Target, the energy transducer TonB from Pseudomonadota: MRWLRQPNGDDYVRFYPQRAMERDQEGSATVECIVDANGRLSCTIISEDPPGWGFGEATLRIARQFQVAPQTSDGRPTQGGRIRRTIRWQLQ

Starting nanobody, numbered sequentially rather than by an antibody scheme: QVQLVESGGALVQPGGSLRLSCAASGFTGRIKMARWYRQAPGKEREWVAGMIVKIGLISYEDSVKGRFTISRDDARNTVYLQMNSLKPEDTAVYYCNVIFDSKYWGQGTQVTVSS

Here is the predicted structure of the unmutated complex.
């Protein structure tokens, strides 16, 4: 899969969970996404670590910023492809 | 009790500049995150700029990059938004959002960019 947009520092500043920021809590979340015809992602939360701090929802919000090329480098459609991504939410 | 007071909103001509301030008082911690949002009439509130203080990470919405600068003065517990090269599209109520031990919002300050 070729990425047209990936997560960056802007996404962390914009979407860092409120309660986690209040408590200096770090964490991670994993989402699984299906690629549509336009290279946009439709995602669900697979896991949060630790749970209960909003990292899953924050990671879904970042996933709405993702886009992949509608074709692979060798010209095959990306639609229907499955992608797993883990986002680490760190304050280091 | 914690209070956030935004100030600096005004009517300016296109190409002008404004500096918004968000002064925090009555809190018992340091700012952990500061953000500016804006809301134009009939539109949803949108994020404009933000700062994660602990790691010095600053970010801007694409349409304001290079024109707006977020900063802070820890001694005065004040967050600023310097807005340069203002456009009519920047017309909105600007809201300060700050995280200490909880999340706090100001009441907003009106920025109007018009000839």
């Amino acid at each position: 899969m070729r990425w047209l947009r990936q997560p960056n520092g802007d996404d962390y500043v914009r979407f860092y969970p409120q309660r986690a920021m209040e408590r200096d809590q770090e964490g991670s979340a994993t989402v699984e996404c299906i690629v549509d015809a336009n290279g946009r992602l439709s995602c669900t939360i697979i896991s949060e670590d630790p749970p209960g701090w909003g990292f899953g929802e924050a990671t879904l919000r970042i996933a709405r910023q993702f886009q992949v090329a509608p074709q692979t480098s060798d010209g095959r459609p990306t639609q229907g492809g499955r992608i797993r991504r883990t986002i680490r939410w760190q304050l280091q | 009790q914690v209070q956030l007071v935004e100030s600096g909103g005004a009517l300016v001509q296109p190409g002008g500049s404004l500096r918004l301030s968000c002064a925090a008082s009555g809190f018992t911690g340091r700012i952990k995150m500061a953000r500016w949002y804006r809301q134009a009439p009939g539109k949803e509130r949108e994020w404009v700029a933000g700062m994660i203080v602990k790691i010095g990470l600053i970010s801007y919405e694409d349409s304001v990059k290079g024109r707006f600068t977020i900063s802070r003065d820890d001694a005065r517990n004040t967050v600023y938004l310097q807005m340069n090269s203002l456009k009519p599209e920047d017309t909105a109520v600007y809201y300060c959002n700050v995280i200490f031990d909880s999340k706090y919002w100001g009441q907003g300050t009106q920025v109007t960019v018009s000839s």

The site on TonB combined a hydrophobic patch (Y12, V13, M21) with polar and acidic helix residues (D10, Q18, E22), bordered by loops carrying Y16, D24, L91 and Q92. All structures and outcomes here were computed, so experiments might show something different.

With the starting design as the baseline, I52F and S59D greatly lowered predicted affinity. In CDR2, I52 had packed against target Y12, V13 and M21, while S59 hydrogen-bonded to target D10. The variant could not be placed reliably. A phenyl ring may have crowded the patch, or the new aspartate may have repelled D10.

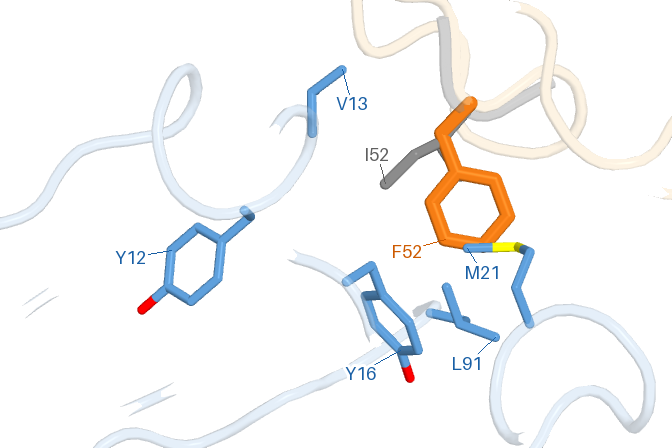
I52F overlaid on the earlier pose near target Y12, V13 and M21, with the old side chain gray, the new one orange and target residues blue. The close-ups each come from a single predicted structure, whose polar contacts are dashed; only those that persist from model to model count as bonds in the text.

The variant with M33S, S102D and K103E was predicted to bind less strongly than the working design, still the starting sequence. In CDR1, the short serine kept methionine's contact with target M21 but lost V13. In CDR3, E103 still hydrogen-bonded to target Q18, but D102 sat near target E22. Lost packing and charge repulsion were both plausible costs.

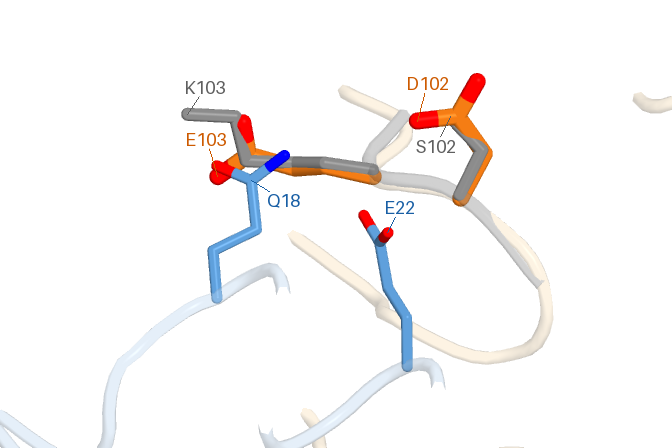
K103E and S102D beside target Q18 and E22.

M33I with D101P yielded a binder expected to grip far less firmly. Binder M33 had rested on target V13 and M21, whereas D101 only grazed target E22. Branched isoleucine and rigid proline can each constrain a loop, but no dependable pose emerged to show the cause.

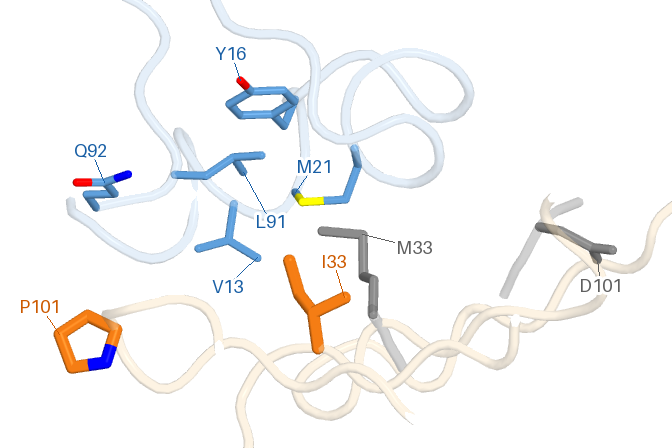
M33I and D101P with target V13, Y16 and M21.

Predicted binding after G50N, L57V and I99K was much weaker, and the pose was uncertain. In CDR2, G50 had skimmed target V13 and L57 had covered Y12 and V13. In CDR3, I99 had lain against target Q18, M21 and E22, where lysine may have been a poor substitute for compact hydrophobic packing.

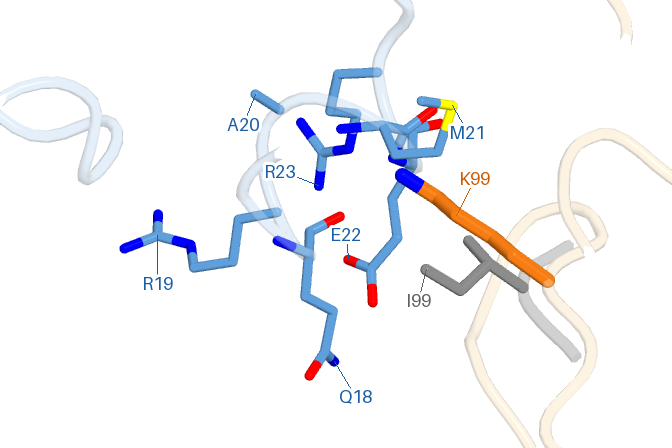
I99K overlaid on the earlier pose near target Q18, M21 and E22.

G50R, S59W and S102Y, placed in the working design, shifted modelled binding very unfavorably. The small original residues had sat near target V13, D10 and E22, respectively. Enlarging all three probably caused crowding, though no trustworthy pose was available to check this.

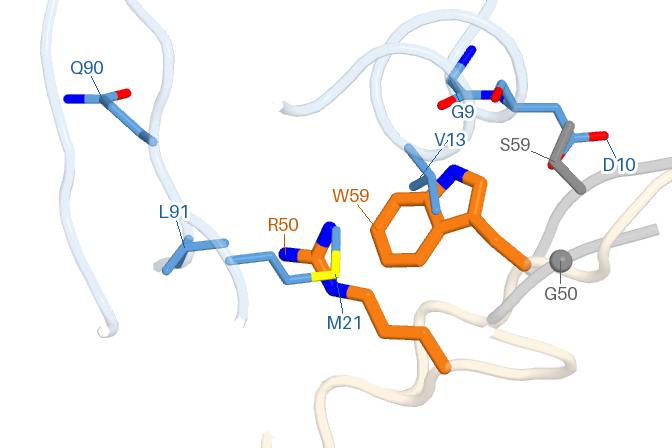
S59W and G50R with target D10, V13 and M21.

Given M33L, L57R and S102G, the variant was expected to surpass the working design in binding. Binder L33 kept target M21 but gave up V13, and R57 kept target V13 but gave up Y12. G102 stayed at the margin. Elsewhere, binder I52 reached target L91, and K103 lost its hydrogen bond to target Q18. These contacts did not readily explain the gain. All three edits were carried forward.

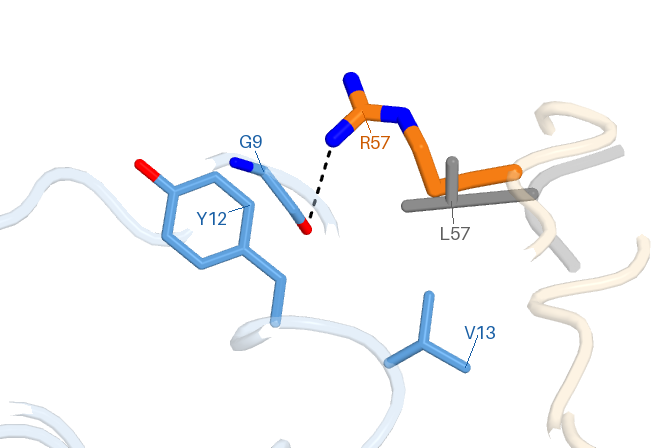
L57R beside target G9, Y12 and V13.

Against this new baseline, R57D, F100L and K103L sharply lowered predicted affinity and left the pose unresolved. Binder R57 had leaned on target V13 and K103 on target Q18, while F100 hardly met the target. Removing two positive charges and adding a negative one may have been costly at a site with several acids.

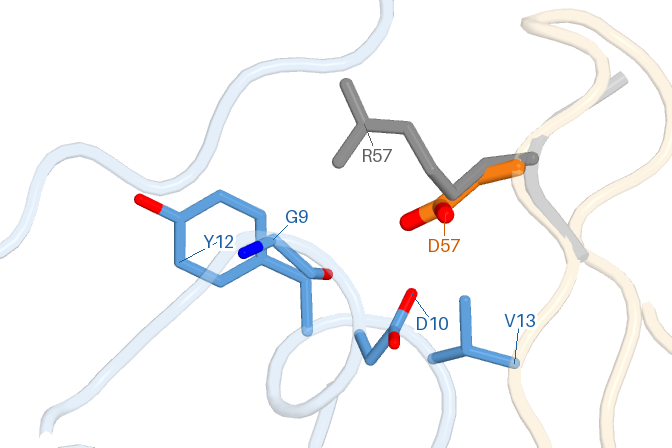
R57D overlaid on the earlier pose near target D10, Y12 and V13.

The variant with A34P, G56N and F100I was predicted to bind more strongly than the working design. Binder positions 34 (CDR1) and 56 (CDR2) made no lasting target contact before or after, and position 100 (CDR3) still only brushed target E22. Binder R35 even lost a hydrogen bond to the backbone of target R14. The contacts offered no explanation, though loop shape might have mattered. This became the working design.

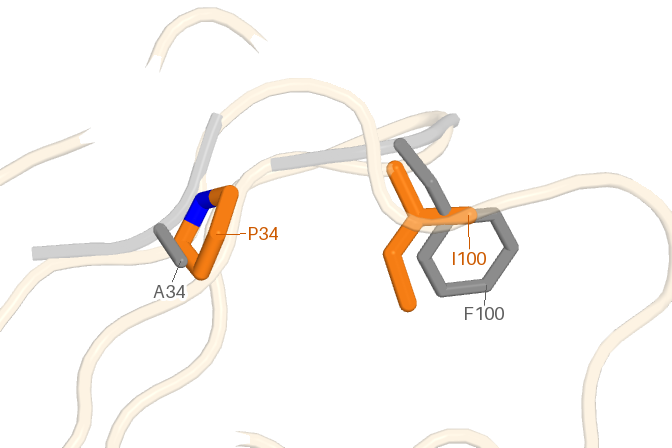
F100I and A34P, with no target residue close enough to draw.

R57M with S59G yielded a binder modelled to grip more firmly. Binder M57 packed against target Y12 as well as V13, plausibly because a long, flexible side chain suited that patch. G59 gave up serine's hydrogen bond to the backbone of target D10, but framework W47 now packed against D10 and the backbone of binder Y60 hydrogen-bonded to it. Removing the side chain may have allowed a closer approach, although binder D62 also came near that acid. Both edits were kept.

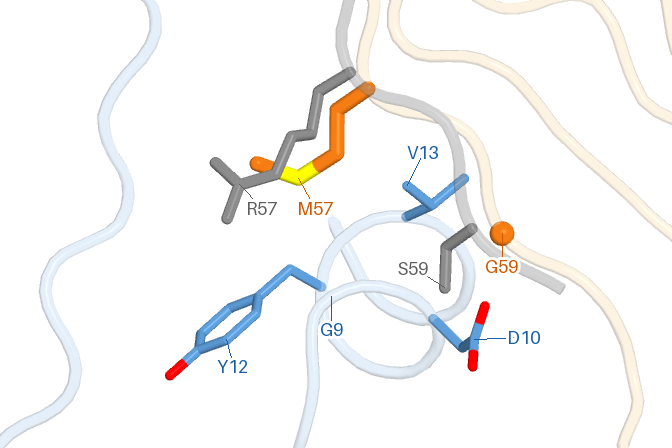
R57M and S59G beside target D10, Y12 and V13.

Computed binding after I52R, I99L and D101S was far weaker, with no convincing pose. Binder I52 had been nestled among target Y12, V13, Y16 and M21, probably a poor place to bury a charge. Leucine might also have disturbed the fit of binder position 99 against target M21, while D101 had been peripheral.

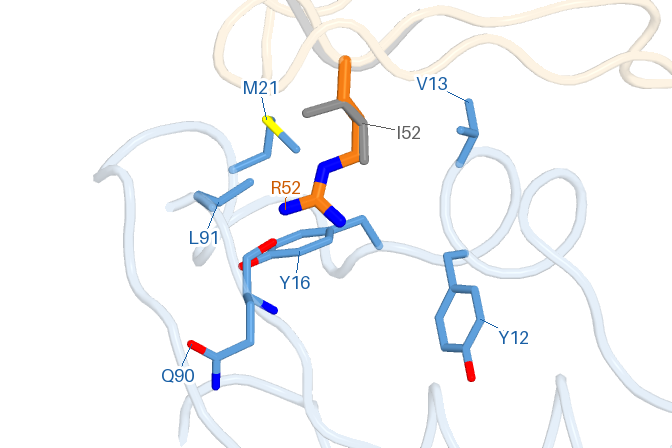
I52R overlaid on the earlier pose near target Y12, V13, Y16 and M21.

I99V, G102F and K103A, placed in the working design, left predicted binding about where it was. Binder V99 held target M21 and E22 but lost Q18, A103 touched Q18 without lysine's hydrogen bond, and F102 made only glancing contact. New hydrogen bonds, from binder R35 to target Q18 and from the D101 backbone to target R23, may have compensated. The edits were not kept.

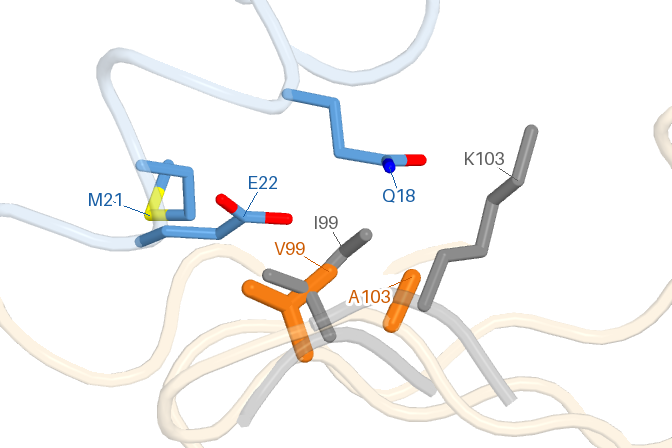
I99V and K103A beside target Q18, M21 and E22.

Given I52V, I55M and I99L, the variant was expected to fall far short of the working design. The three binder isoleucines had covered the target's hydrophobic patch, its L91 and Q92, and its Q18 to E22 stretch. The replacements were all hydrophobic, yet no reliable pose remained, suggesting that shape mattered too.

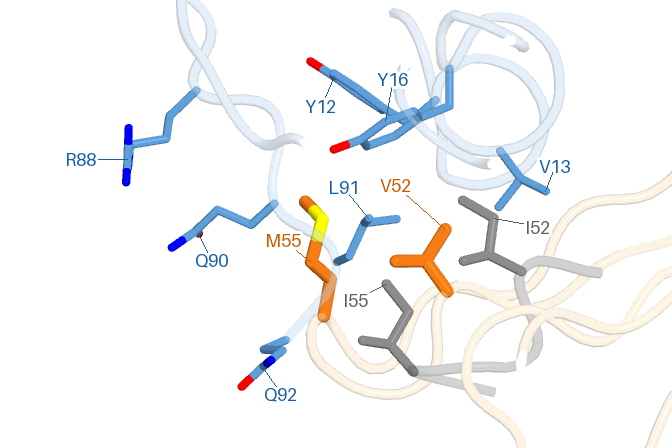
I52V and I55M with target Y12, V13, L91 and Q92.

Relative to the working design, G50R, I58Y and I99K greatly lowered predicted affinity, and placement was doubtful. Binder G50 and I58 had only skirted target V13, where larger residues may not have fitted. Lysine again replaced the isoleucine lying against target M21, but its share of the loss could not be separated.

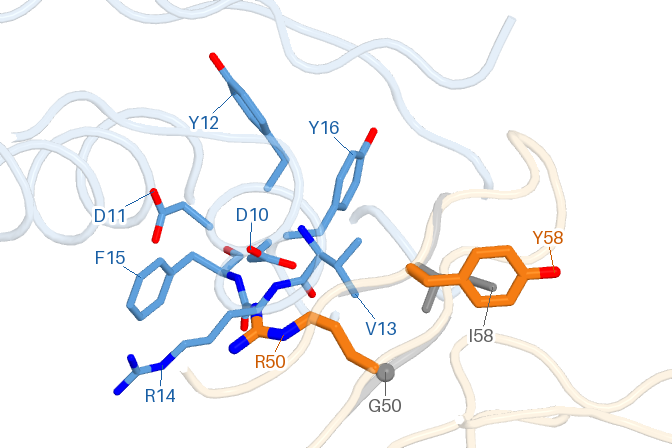
G50R and I58Y overlaid on the earlier pose near target D10, V13 and R14.

The variant with G59S and G102D was predicted to bind far less strongly. Binder S59 regained its hydrogen bond to the backbone of target D10, while W47 lost its packing there. D102 put a negative charge beside target E22, where glycine had made little contact. This and the earlier D102 variant were both consistent with repulsion, although neither isolated it.

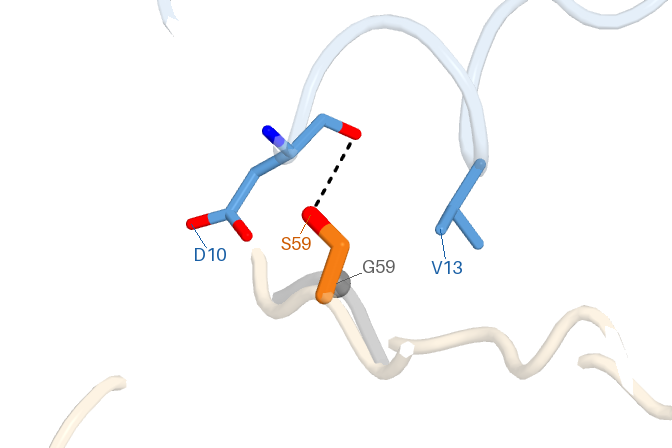
G59S beside target D10 and V13.

K32R, I58F and G59N yielded a binder expected to grip much less firmly, with no settled pose. In CDR1, K32 had packed against target M21 and E22, hydrogen-bonded to the E22 backbone and formed a salt bridge with D24. Arginine preserved the charge but perhaps not the geometry, and the other edits added bulk near target D10 and V13.

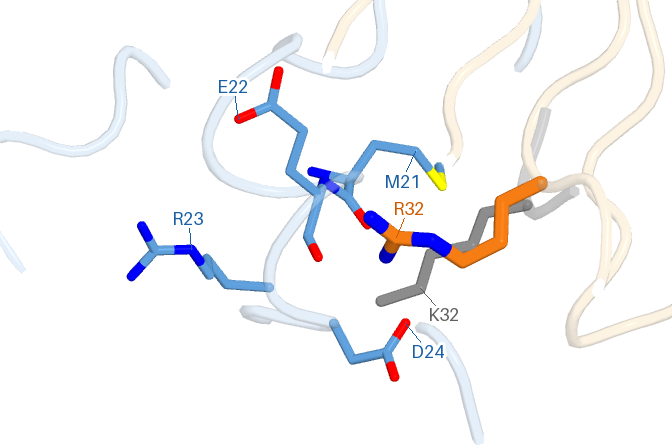
K32R overlaid on the earlier pose near target M21, E22 and D24.

Modelled binding after I52S, I99K and K103S was far weaker, and the pose could not be trusted. Binder I52 and I99 had both pressed against target M21, and K103 had hydrogen-bonded to target Q18. Making both isoleucines polar probably removed much of the hydrophobic packing.

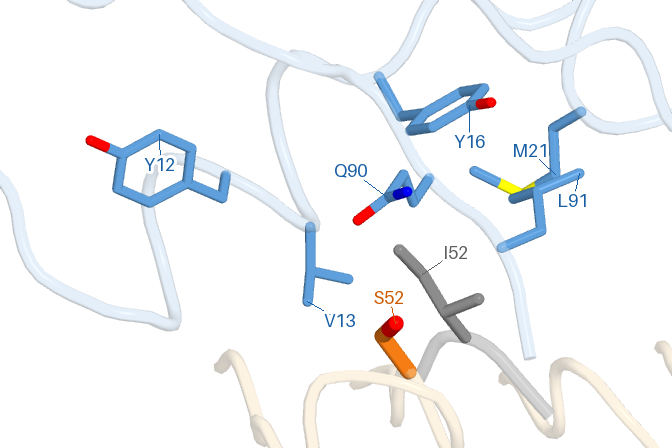
I52S with target Y12, V13, Y16 and M21.

K32W, M51W and I58M, placed in the working design, shifted predicted binding very unfavorably. Binder W32 merely grazed target M21, forfeiting lysine's salt bridge and hydrogen bond, while positions 51 and 58 stayed marginal. Binder K103 also left target Q18. New hydrogen bonds from binder R35 to the target backbone apparently did not make up for these losses.

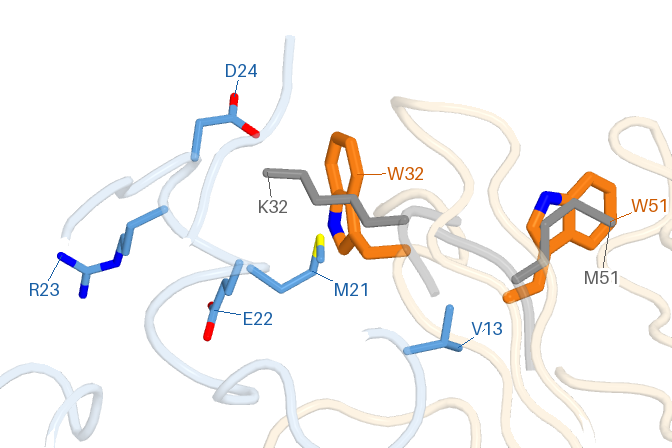
K32W and M51W with target V13, M21, E22 and D24.

Given I55F, I100H and D101H, the variant was expected to fall far short of the working design in binding. Binder F55 met target Q90 instead of L91 and Q92, and neither histidine kept a lasting target contact. Binder I52 also lost target Y16, while I99 lost its packing and K103 its hydrogen bond at target Q18, suggesting that the whole interface had shifted.

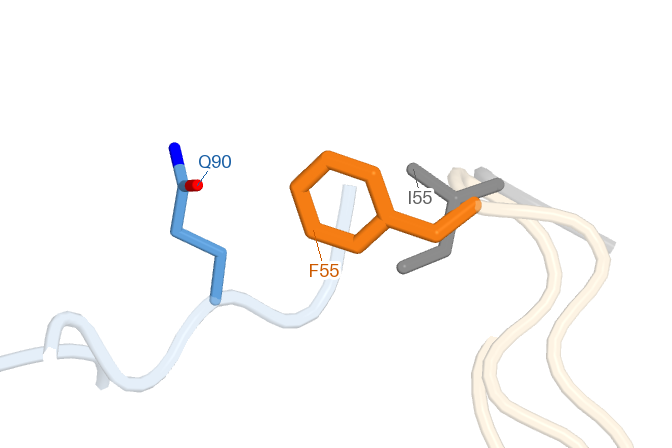
I55F beside target Q90, with the earlier binder overlaid on the new pose.

The best design overall carried M33L, A34P, G56N, L57M, S59G, F100I and S102G, and was predicted to bind far better than the start, with a confidently modelled interface.

Its sequence: QVQLVESGGALVQPGGSLRLSCAASGFTGRIKLPRWYRQAPGKEREWVAGMIVKINMIGYEDSVKGRFTISRDDARNTVYLQMNSLKPEDTAVYYCNVIIDGKYWGQGTQVTVSS

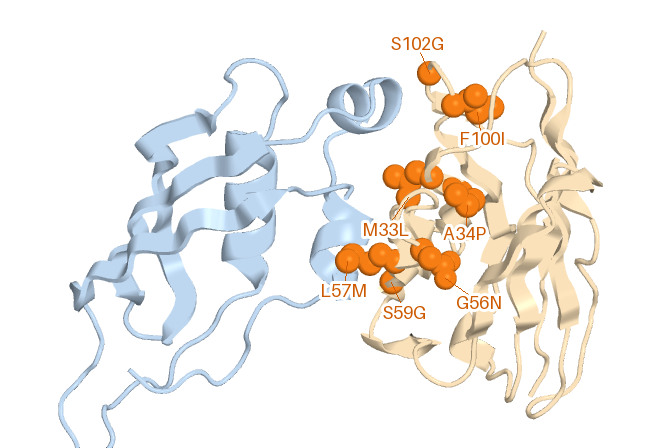
The final complex, with the target pale blue, the binder pale orange and side chains that differ from the start as orange spheres.

The predictions favored isoleucine at binder position 52 on the target's hydrophobic patch, isoleucine at 55 against target L91 and Q92, and isoleucine or perhaps valine at 99 against target M21 and E22. Around these, they favored lysine at 32 to pair with target D24, leucine at 33, methionine at 57 and glycine at 59, with framework W47, Y60 and K65 engaging target D10. Binder K103 hydrogen-bonded to target Q18 but seemed replaceable. The predictions disfavored acids near target D10 or E22 at binder positions 57, 59 and 102, polar or charged residues at 52 and 99, and added bulk at 50 and 59. Because every variant combined edits, each of these preferences remained an inference.